# Editing a nanobody against a bacterial DUF1579 domain-containing protein

The target is a bacterial DUF1579 domain-containing protein: MTKNENTSSMHMSRPQPDPALSRLEKLVGTWELKGRTLNSKEDNISGWSTFEWLPGEFFLQIRGEITFKGVRSQSVEIISYDPTSQAFPSNVYSDMSGNVLPYEWDVQGNIVTHWTKGAKYTGTLSEDGNTLDGGWRPDEGAEVTDGAAYDATMTRVQDRK

The starting nanobody, numbered sequentially along its chain, is: EVQLVESGGGLVQPGGSLTLSCAASGFTFSDSVMAWYRQAPGKKRELVAYITPSGRPHYMDSVKGRFTISRDNAKNSVYLQMNSLRAEDTAVYYCAKVDMGSASMGPFGSIYWGQGTLVTVSS

Predicted complex (target, then binder):
């Protein structure tokens, strides 16, 4: 017997991802985003994102790019599960600053919510899982800015062969 | 309260130069993306250039090589040096603070605008 024993023959088993993480599975894949601020008659937000499990499946990574009024930003977001709060906290790492931005997620059925300080996203997945329609809204009392409220549709990118 | 005050606009001959300035207050300037937009008569407001907190500039193709964006974090100011001006550069120029969110599930983005400064390029 050698020293992995702590893990296999005599000792503790390896931790497994919390079953609650399976609620995120419907988000896995690559999406195109198109949207507009509520004060715009035309789409002025575009982008893409890829949701994929990291090795071990404890964490869901989101990598993507958004463009808003000509300014592009790329980011990575890492979502985890907190069994105490029964929520999915996440951290965002953007090419626009060195600050780590805390967010939170929840997914209940086809309803997806995602929030940070001052704003909340609410969206609904289509029954076929290929379209997510939703929007961001500032919290009551938050600063009013151009672009603080917007609607967006994410559409799953189909596999190419 | 975020405030952005543009200055330096005016009438200039084709081929001439002009420097626009924007004084900022009400936020941590050194952490913000700053931009210049312009709006010509009858056209939509369009990006000209932006500069990241670290000072990395980005330009639209129509101004690349002629315009230079810069920032001075000690003075909370952003500048647009415009050289080799053309009639098509005639517009109201707006300073902007741009907040970009995550690319996940719809970004949280917002823009604060200045009041604008008019640049006229005419013979």
């Amino acid at each position: 017997m050698t020293k992995n024993e702590n893990t296999s023959s005599m000792h503790m088993s390896r931790p497994q991802p919390d079953p609650a993480l399976s609620r995120l599975e419907k988000l896995v894949g690559t999406w195109e985003l198109k949207g507009r601020t509520l004060n715009s008659k035309e789409d002025n937000i575009s982008g893409w994102s890829t949701f994929e499990w990291l090795p071990g499946e404890f964490f869901l990574q989101i990598r993507g790019e958004i463009t808003f009024k000509g300014v592009r930003s790329q980011s990575v977001e890492i979502i985890s599960y907190d069994p105490t709060s029964q929520a999915f906290p996440s951290n965002v790492y953007s090419d626009m600053s060195g600050n780590v931005l805390p967010y939170e997620w929840d997914v209940q059925g086809n309803i997806v919510t995602h929030w940070t300080k001052g704003a909340k996203y609410t969206g609904t997945l289509s029954e076929d899982g290929n379209t997510l329609d939703g929007g961001w809204r500032p919290d009551e009392g938050a600063e009013v800015t151009d672009g603080a409220a917007y609607d967006a549709t994410m559409t799953r990118v189909q596999d190419r062969k | 309260e975020v405030q952005l005050v543009e200055s330096g606009g005016g009438l200039v001959q084709p081929g001439g130069s002009l420097t626009l300035s924007c004084a900022a207050s009400g936020f941590t300037f050194s952490d913000s993306v700053m931009a210049w937009y312009r709006q010509a008569p009858g056209k939509k407001r369009e990006l000209v250039a932006y500069i990241t907190p670290s000072g990395r500039p980005h330009y639209m193709d129509s101004v690349k090589g002629r315009f230079t964006i810069s920032r001075d974090n000690a003075k909370n100011s952003v500048y647009l040096q415009m050289n080799s001006l053309r009639a098509e550069d005639t517009a109201v120029y707006y300073c902007a603070k741009v907040d970009m969110g995550s690319a996940s599930m719809g970004p949280f983005g917002s823009i604060y605008w200045g009041q604008g400064t008019l640049v006229t390029v005419s013979s």

All structures and changes in binding described here are computational predictions rather than experimental observations.

## Glycine 109 to isoleucine

The sequence containing glycine 109 to isoleucine, in CDR3, is predicted to bind the target more tightly. Ile109 keeps glycine's backbone hydrogen bond to target Ala148 and adds packing against target Ile45, Phe68, Gly147 and Tyr150. The branched side chain probably fills a largely hydrophobic space that glycine leaves empty. This variant becomes the parent sequence.

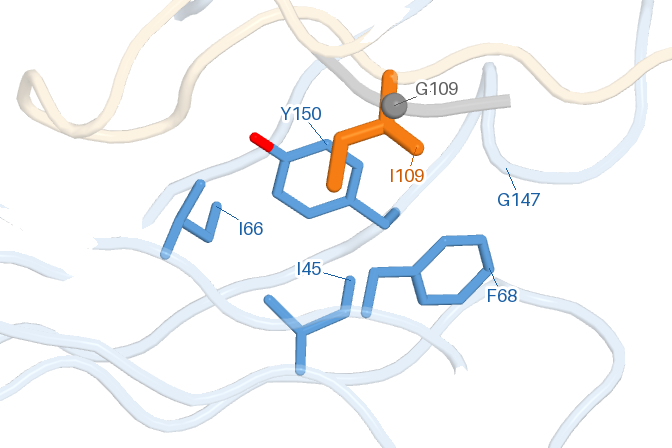
Glycine 109 to isoleucine, with the old residue gray, the new orange, and target Ile45, Ile66, Phe68, Gly147 and Tyr150 blue. Dashes in these pictures mark polar contacts in a single prediction; the discussion ignores those that don't recur across predictions.

## Proline 107 to methionine and isoleucine 111 to tyrosine

This double CDR3 variant is expected to leave the binder far less able to bind the target, and is set aside. Pro107 packs against target Ile66 and hydrogen-bonds through its backbone to target Trp136 and Tyr150, which methionine only grazes. Tyr111 trades isoleucine's contacts with target Phe68, Lys69 and Asp146 for a backbone hydrogen bond to target Thr145. Either edit could be responsible.

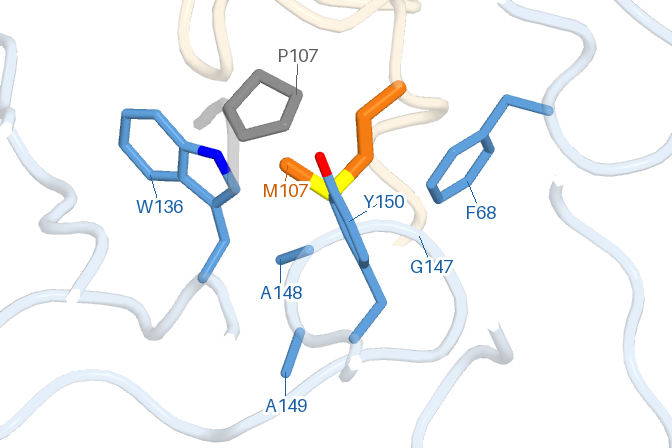
Proline 107 to methionine near target Trp136 and Tyr150, with the old binder overlaid on the new pose.

## Serine 110 to asparagine

The serine 110 to asparagine variant's modelled grip is about as tight as before. This CDR3 position exchanges a hydrogen bond to target Thr145 for packing against target Gly147, plausibly an even trade. The parent sequence keeps serine.

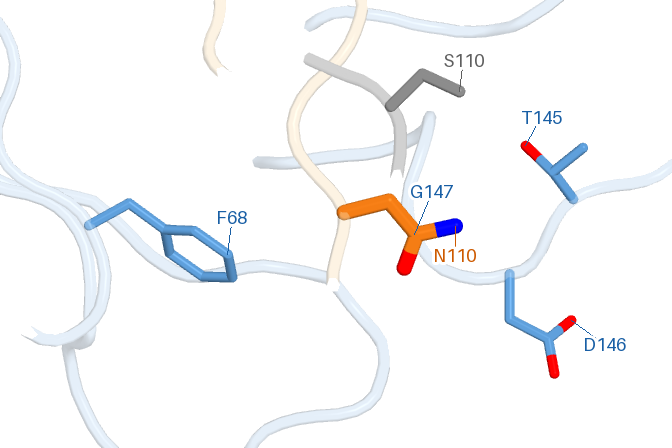
Serine 110 to asparagine beside target Thr145, Asp146 and Gly147.

## Aspartate 31 to asparagine

The sequence containing aspartate 31 to asparagine is predicted to bind with essentially unchanged tightness. Either CDR1 residue only brushes target Met96, Ser97 and Asn99, so the charge appears to matter little here. The edit is not kept.

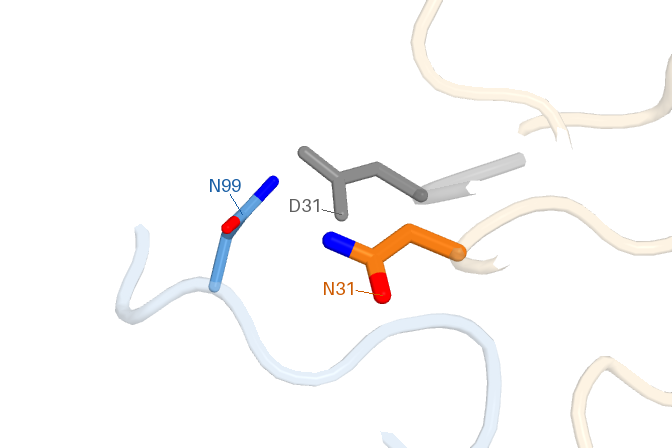
Aspartate 31 to asparagine near target Asn99.

## Isoleucine 111 to histidine

Changing isoleucine 111 to histidine is expected to leave the binder much less able to bind. Isoleucine packs against target Phe68 and Lys69 and pairs its backbone with that of target Asp146, whereas histidine hardly engages the target. Binder Tyr37, Val98 and Met100 also lose packing, despite some new contacts elsewhere. A polar ring seems a poor substitute for an aliphatic group that seats this end of CDR3. Ile111 stays.

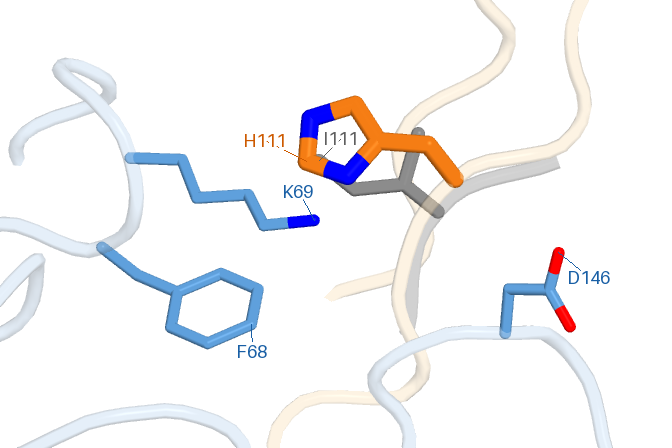
Isoleucine 111 to histidine beside target Phe68, Lys69 and Asp146.

## Tyrosine 50 to methionine, alanine 103 to serine, serine 104 to phenylalanine and phenylalanine 108 to tyrosine

This variant's computed grip is far looser, and it is discarded. No reliable pose emerges, so its contacts are unknown. In the parent sequence, CDR2 Tyr50 meets target Val71, while in CDR3 Ala103 lies along target Gly64 to Ile66 and Phe108 meets target Thr116, Ala119 and Trp136. Binder Ser104 hydrogen-bonds to target Glu77, which a phenylalanine side chain cannot do, but that is only one possible cause.

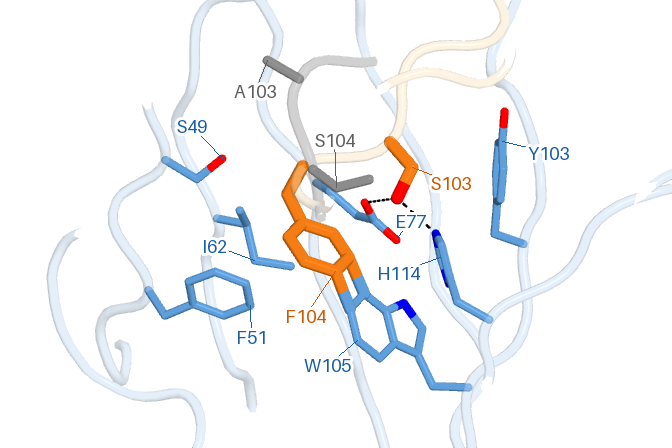
Serine 104 to phenylalanine and alanine 103 to serine, with target Phe51, Ile62 and Glu77.

## Methionine 100 to phenylalanine and phenylalanine 108 to proline

The sequence containing these CDR3 edits is predicted to bind about as tightly as the parent sequence, which is retained. Phe100 covers much the same surface as methionine, including target Ile66, Phe68 and Val71. Pro108 stays against target Trp136 while exchanging target Thr116 and Ala119 for Tyr103. Preserved nonpolar packing may explain the tolerance.

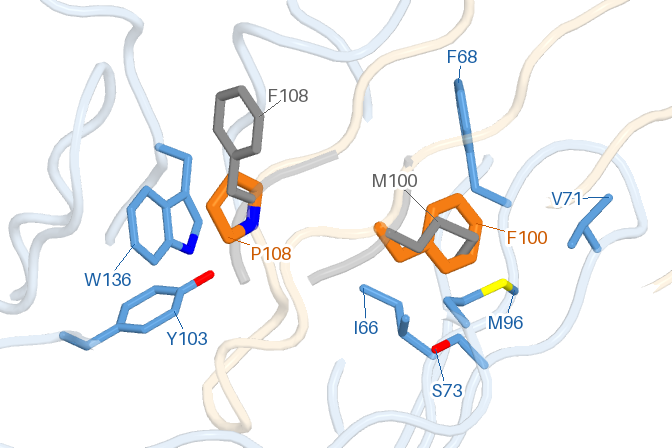
Methionine 100 to phenylalanine and phenylalanine 108 to proline, with target Phe68, Val71, Tyr103 and Trp136.

## Serine 104 to asparagine, serine 110 to alanine, isoleucine 111 to tryptophan and tyrosine 112 to glycine

These edits are expected to leave the binder far less able to bind, and none is kept. The original serines hydrogen-bond to target Glu77 and Thr145, the isoleucine rests on target Phe68 and Lys69, and the tyrosine on target Glu143 and Thr145. Disturbing so many CDR3 contacts may be too costly, but the variant cannot be placed reliably enough to tell.

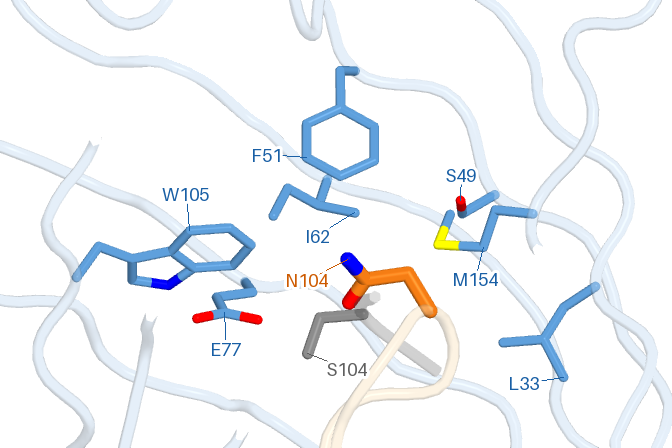
Serine 104 to asparagine among target Ser49, Phe51, Ile62 and Glu77.

## Alanine 103 to histidine and isoleucine 111 to lysine

This variant's predicted grip is much looser, and the parent sequence stands. Without a dependable pose, any explanation is tentative. Histidine may be too bulky where alanine lies against target Gly64, Glu65 and Ile66, while lysine would bring a positive charge near target Lys69.

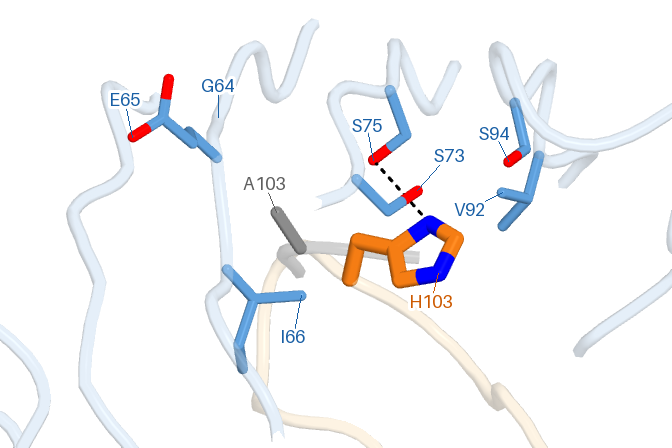
Alanine 103 to histidine beside target Gly64, Glu65, Ile66 and Ser75.

## Methionine 100 to tyrosine

The sequence containing methionine 100 to tyrosine is computed to bind with roughly unchanged tightness. Tyrosine hydrogen-bonds to the backbone of target Phe68 and Val71 and reaches target Met96, but gives up packing against target Ile66 and Thr67. New hydrogen bonds need not help, since polar groups must shed water to form them. The edit is not adopted.

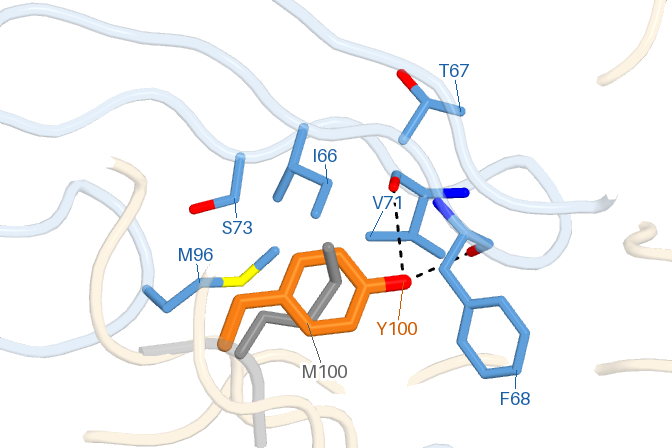
Methionine 100 to tyrosine near target Phe68, Val71 and Met96.

## Methionine 105 to valine

The methionine 105 to valine variant is expected to leave the binder about as able to bind as before. Both CDR3 side chains sit among target Phe51, Trp105, Leu132 and Met154, with valine losing target Leu27 and gaining His114 and Tyr121. This pocket apparently accepts different hydrophobic shapes. The parent sequence is unchanged.

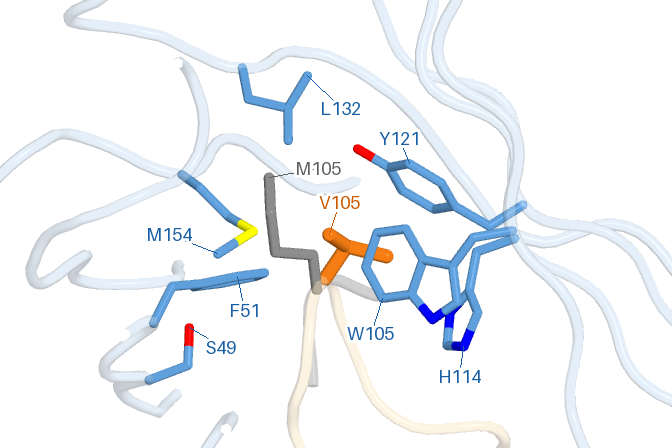
Methionine 105 to valine among target Phe51, Trp105, Leu132 and Met154.

## Methionine 105 to leucine and proline 107 to aspartate

This variant's modelled grip is tighter, and it becomes the parent sequence. Leu105 packs against target Trp105, His114, Tyr121 and Met154, and its backbone takes over a hydrogen bond to target Trp136 from binder Gly106. Asp107 retains only proline's backbone bond to target Tyr150, while binder Ser104 gains bonds to target Ser49 and His114. The loop may settle more favorably, although neither edit can be credited alone.

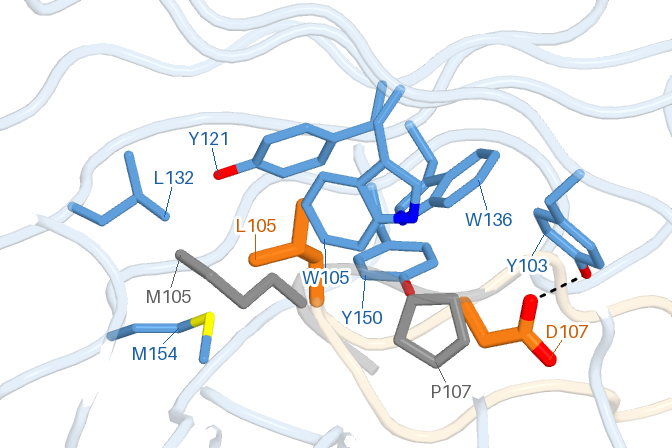
Methionine 105 to leucine and proline 107 to aspartate, with target Trp105, Tyr121, Trp136 and Tyr150.

## Valine 98 to alanine, glycine 101 to proline, aspartate 107 to alanine and tyrosine 112 to phenylalanine

The sequence containing these CDR3 edits is predicted to bind far more loosely and is dropped. Ala98 loses valine's contact with target Val71, and Phe112 loses tyrosine's hydrogen bond and packing with target Glu143. However, Pro101 engages target Ser94 and Leu101, and Ala107 meets target Ile66, so contacts alone do not explain so large a decline. Proline might restrict a backbone that needs glycine's flexibility.

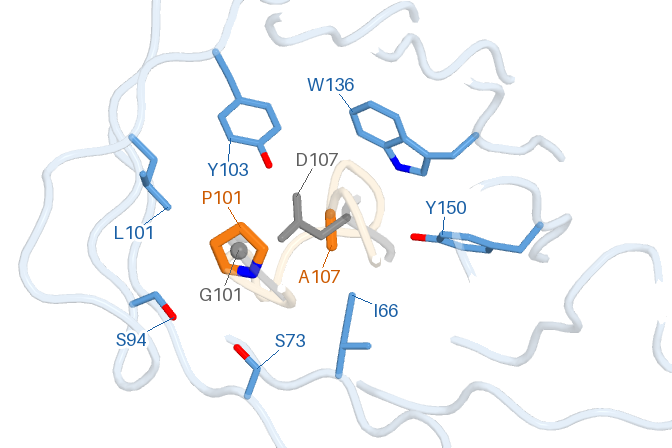
Glycine 101 to proline and aspartate 107 to alanine, with target Ile66, Ser94, Leu101 and Tyr150.

## Threonine 52 to arginine, arginine 56 to serine, methionine 100 to phenylalanine and phenylalanine 108 to proline

This variant is expected to leave the binder better able to bind, and all four edits enter the parent sequence. In CDR2, where threonine makes no lasting contact, Arg52 forms a salt bridge with target Asp95, hydrogen-bonds to its backbone and packs against target Met96. Neither residue at binder position 56 engages the target consistently. Phe100 leaves methionine's site around target Ile66 and Val71 to lie on target Ser94, Met96 and Ser97, while Pro108 exchanges target Ala119 for Trp136, Ala148 and Tyr150.

The two CDR3 edits are roughly neutral in an earlier parent sequence, which points toward Arg52. Their contacts differ here, however, and no variant isolates the arginine.

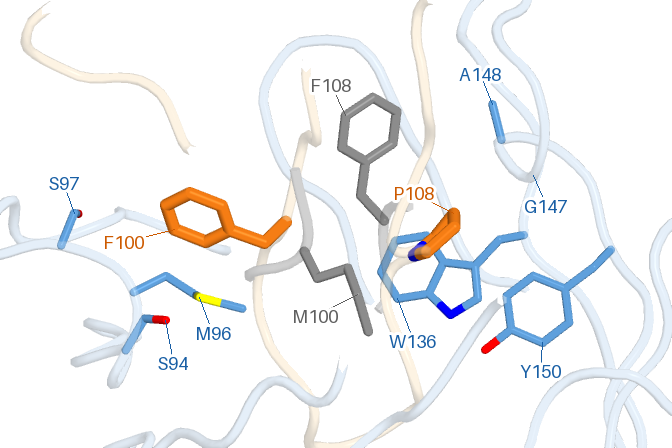
Methionine 100 to phenylalanine and phenylalanine 108 to proline, with target Ser94, Met96, Trp136 and Tyr150.

## Phenylalanine 100 to tyrosine, leucine 105 to aspartate, serine 110 to glutamate and tyrosine 112 to leucine

This variant's computed grip is far looser, and it is not carried forward. Asp105 hydrogen-bonds to target His114 and Trp136 but loses leucine's packing against target Trp105 and Met154. Tyr100 adds a bond to target Ser97, Glu110 loses packing against target Gly147 and Ala148, and Leu112 loses target Glu143. Burying a carboxylate in a hydrophobic pocket is a plausible cost, though the other edits may contribute.

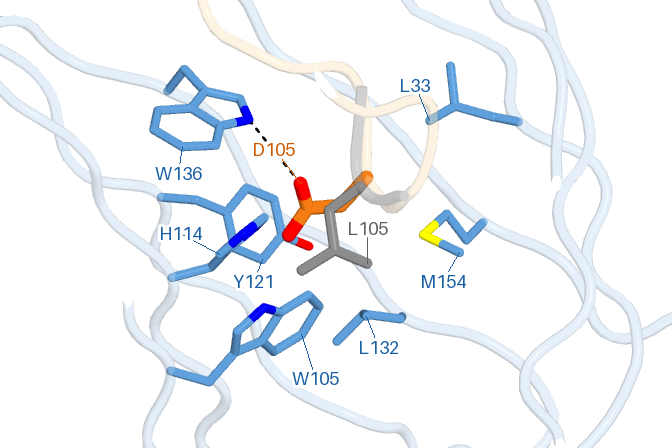
Leucine 105 to aspartate among target Trp105, His114, Trp136 and Met154.

## Aspartate 107 to isoleucine and isoleucine 111 to leucine

The sequence containing this pair is predicted to bind much more loosely and is not kept. Ile107 gives up aspartate's hydrogen bond to target Tyr103 and packing against target Tyr103 and Trp136, contacting target Ile66 and Tyr150 instead. Leu111 keeps target Phe68 and Asp146 but loses Lys69. Binder Tyr50 and Arg52 also lose target Met96, suggesting a wider shift that cannot be assigned to one edit.

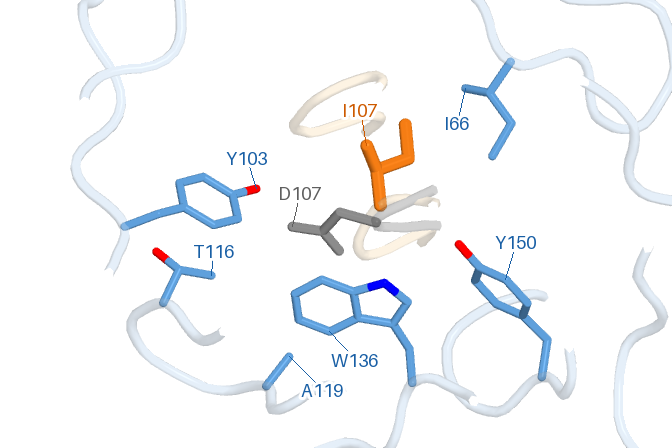
Aspartate 107 to isoleucine near target Ile66, Tyr103, Trp136 and Tyr150.

## The resulting sequence and the target's preferences

The best design combines threonine 52 to arginine, arginine 56 to serine, methionine 100 to phenylalanine, methionine 105 to leucine, proline 107 to aspartate, phenylalanine 108 to proline and glycine 109 to isoleucine. It is predicted to bind far better than the starting nanobody, with a confidently modelled interface.

Its sequence is: EVQLVESGGGLVQPGGSLTLSCAASGFTFSDSVMAWYRQAPGKKRELVAYIRPSGSPHYMDSVKGRFTISRDNAKNSVYLQMNSLRAEDTAVYYCAKVDFGSASLGDPISIYWGQGTLVTVSS

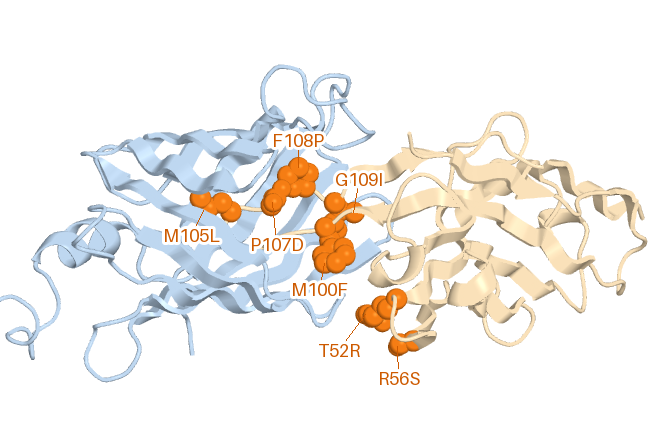
The final complex, with the target pale blue, the binder pale orange and side chains that differ from the start as orange spheres.

The predictions favor an interface carried by CDR3 and anchored by aliphatic side chains. Binder position 105 suits a nonpolar residue in the pocket around target Trp105 and Met154. Position 109 favors isoleucine over glycine, packing in the final model against target Ile66, Phe68 and Val71. Position 111 favors isoleucine: every variant replacing it fares far worse, although only histidine is tested alone.

Around these anchors, the favored design keeps small residues at binder positions 103 and 104, with Ser104 bonded to target Glu77, and retains Tyr112 against target Glu143. Its Asp107 bonds to target Tyr103 and its Arg52 pairs with target Asp95, though their separate contributions are unresolved. Binder positions 31, 100, 108 and 110 tolerate some change. The predictions argue against a polar ring at 111 and, less certainly because the edits come in groups, against charge at 105, bulk at 103 or 104, and proline at 101.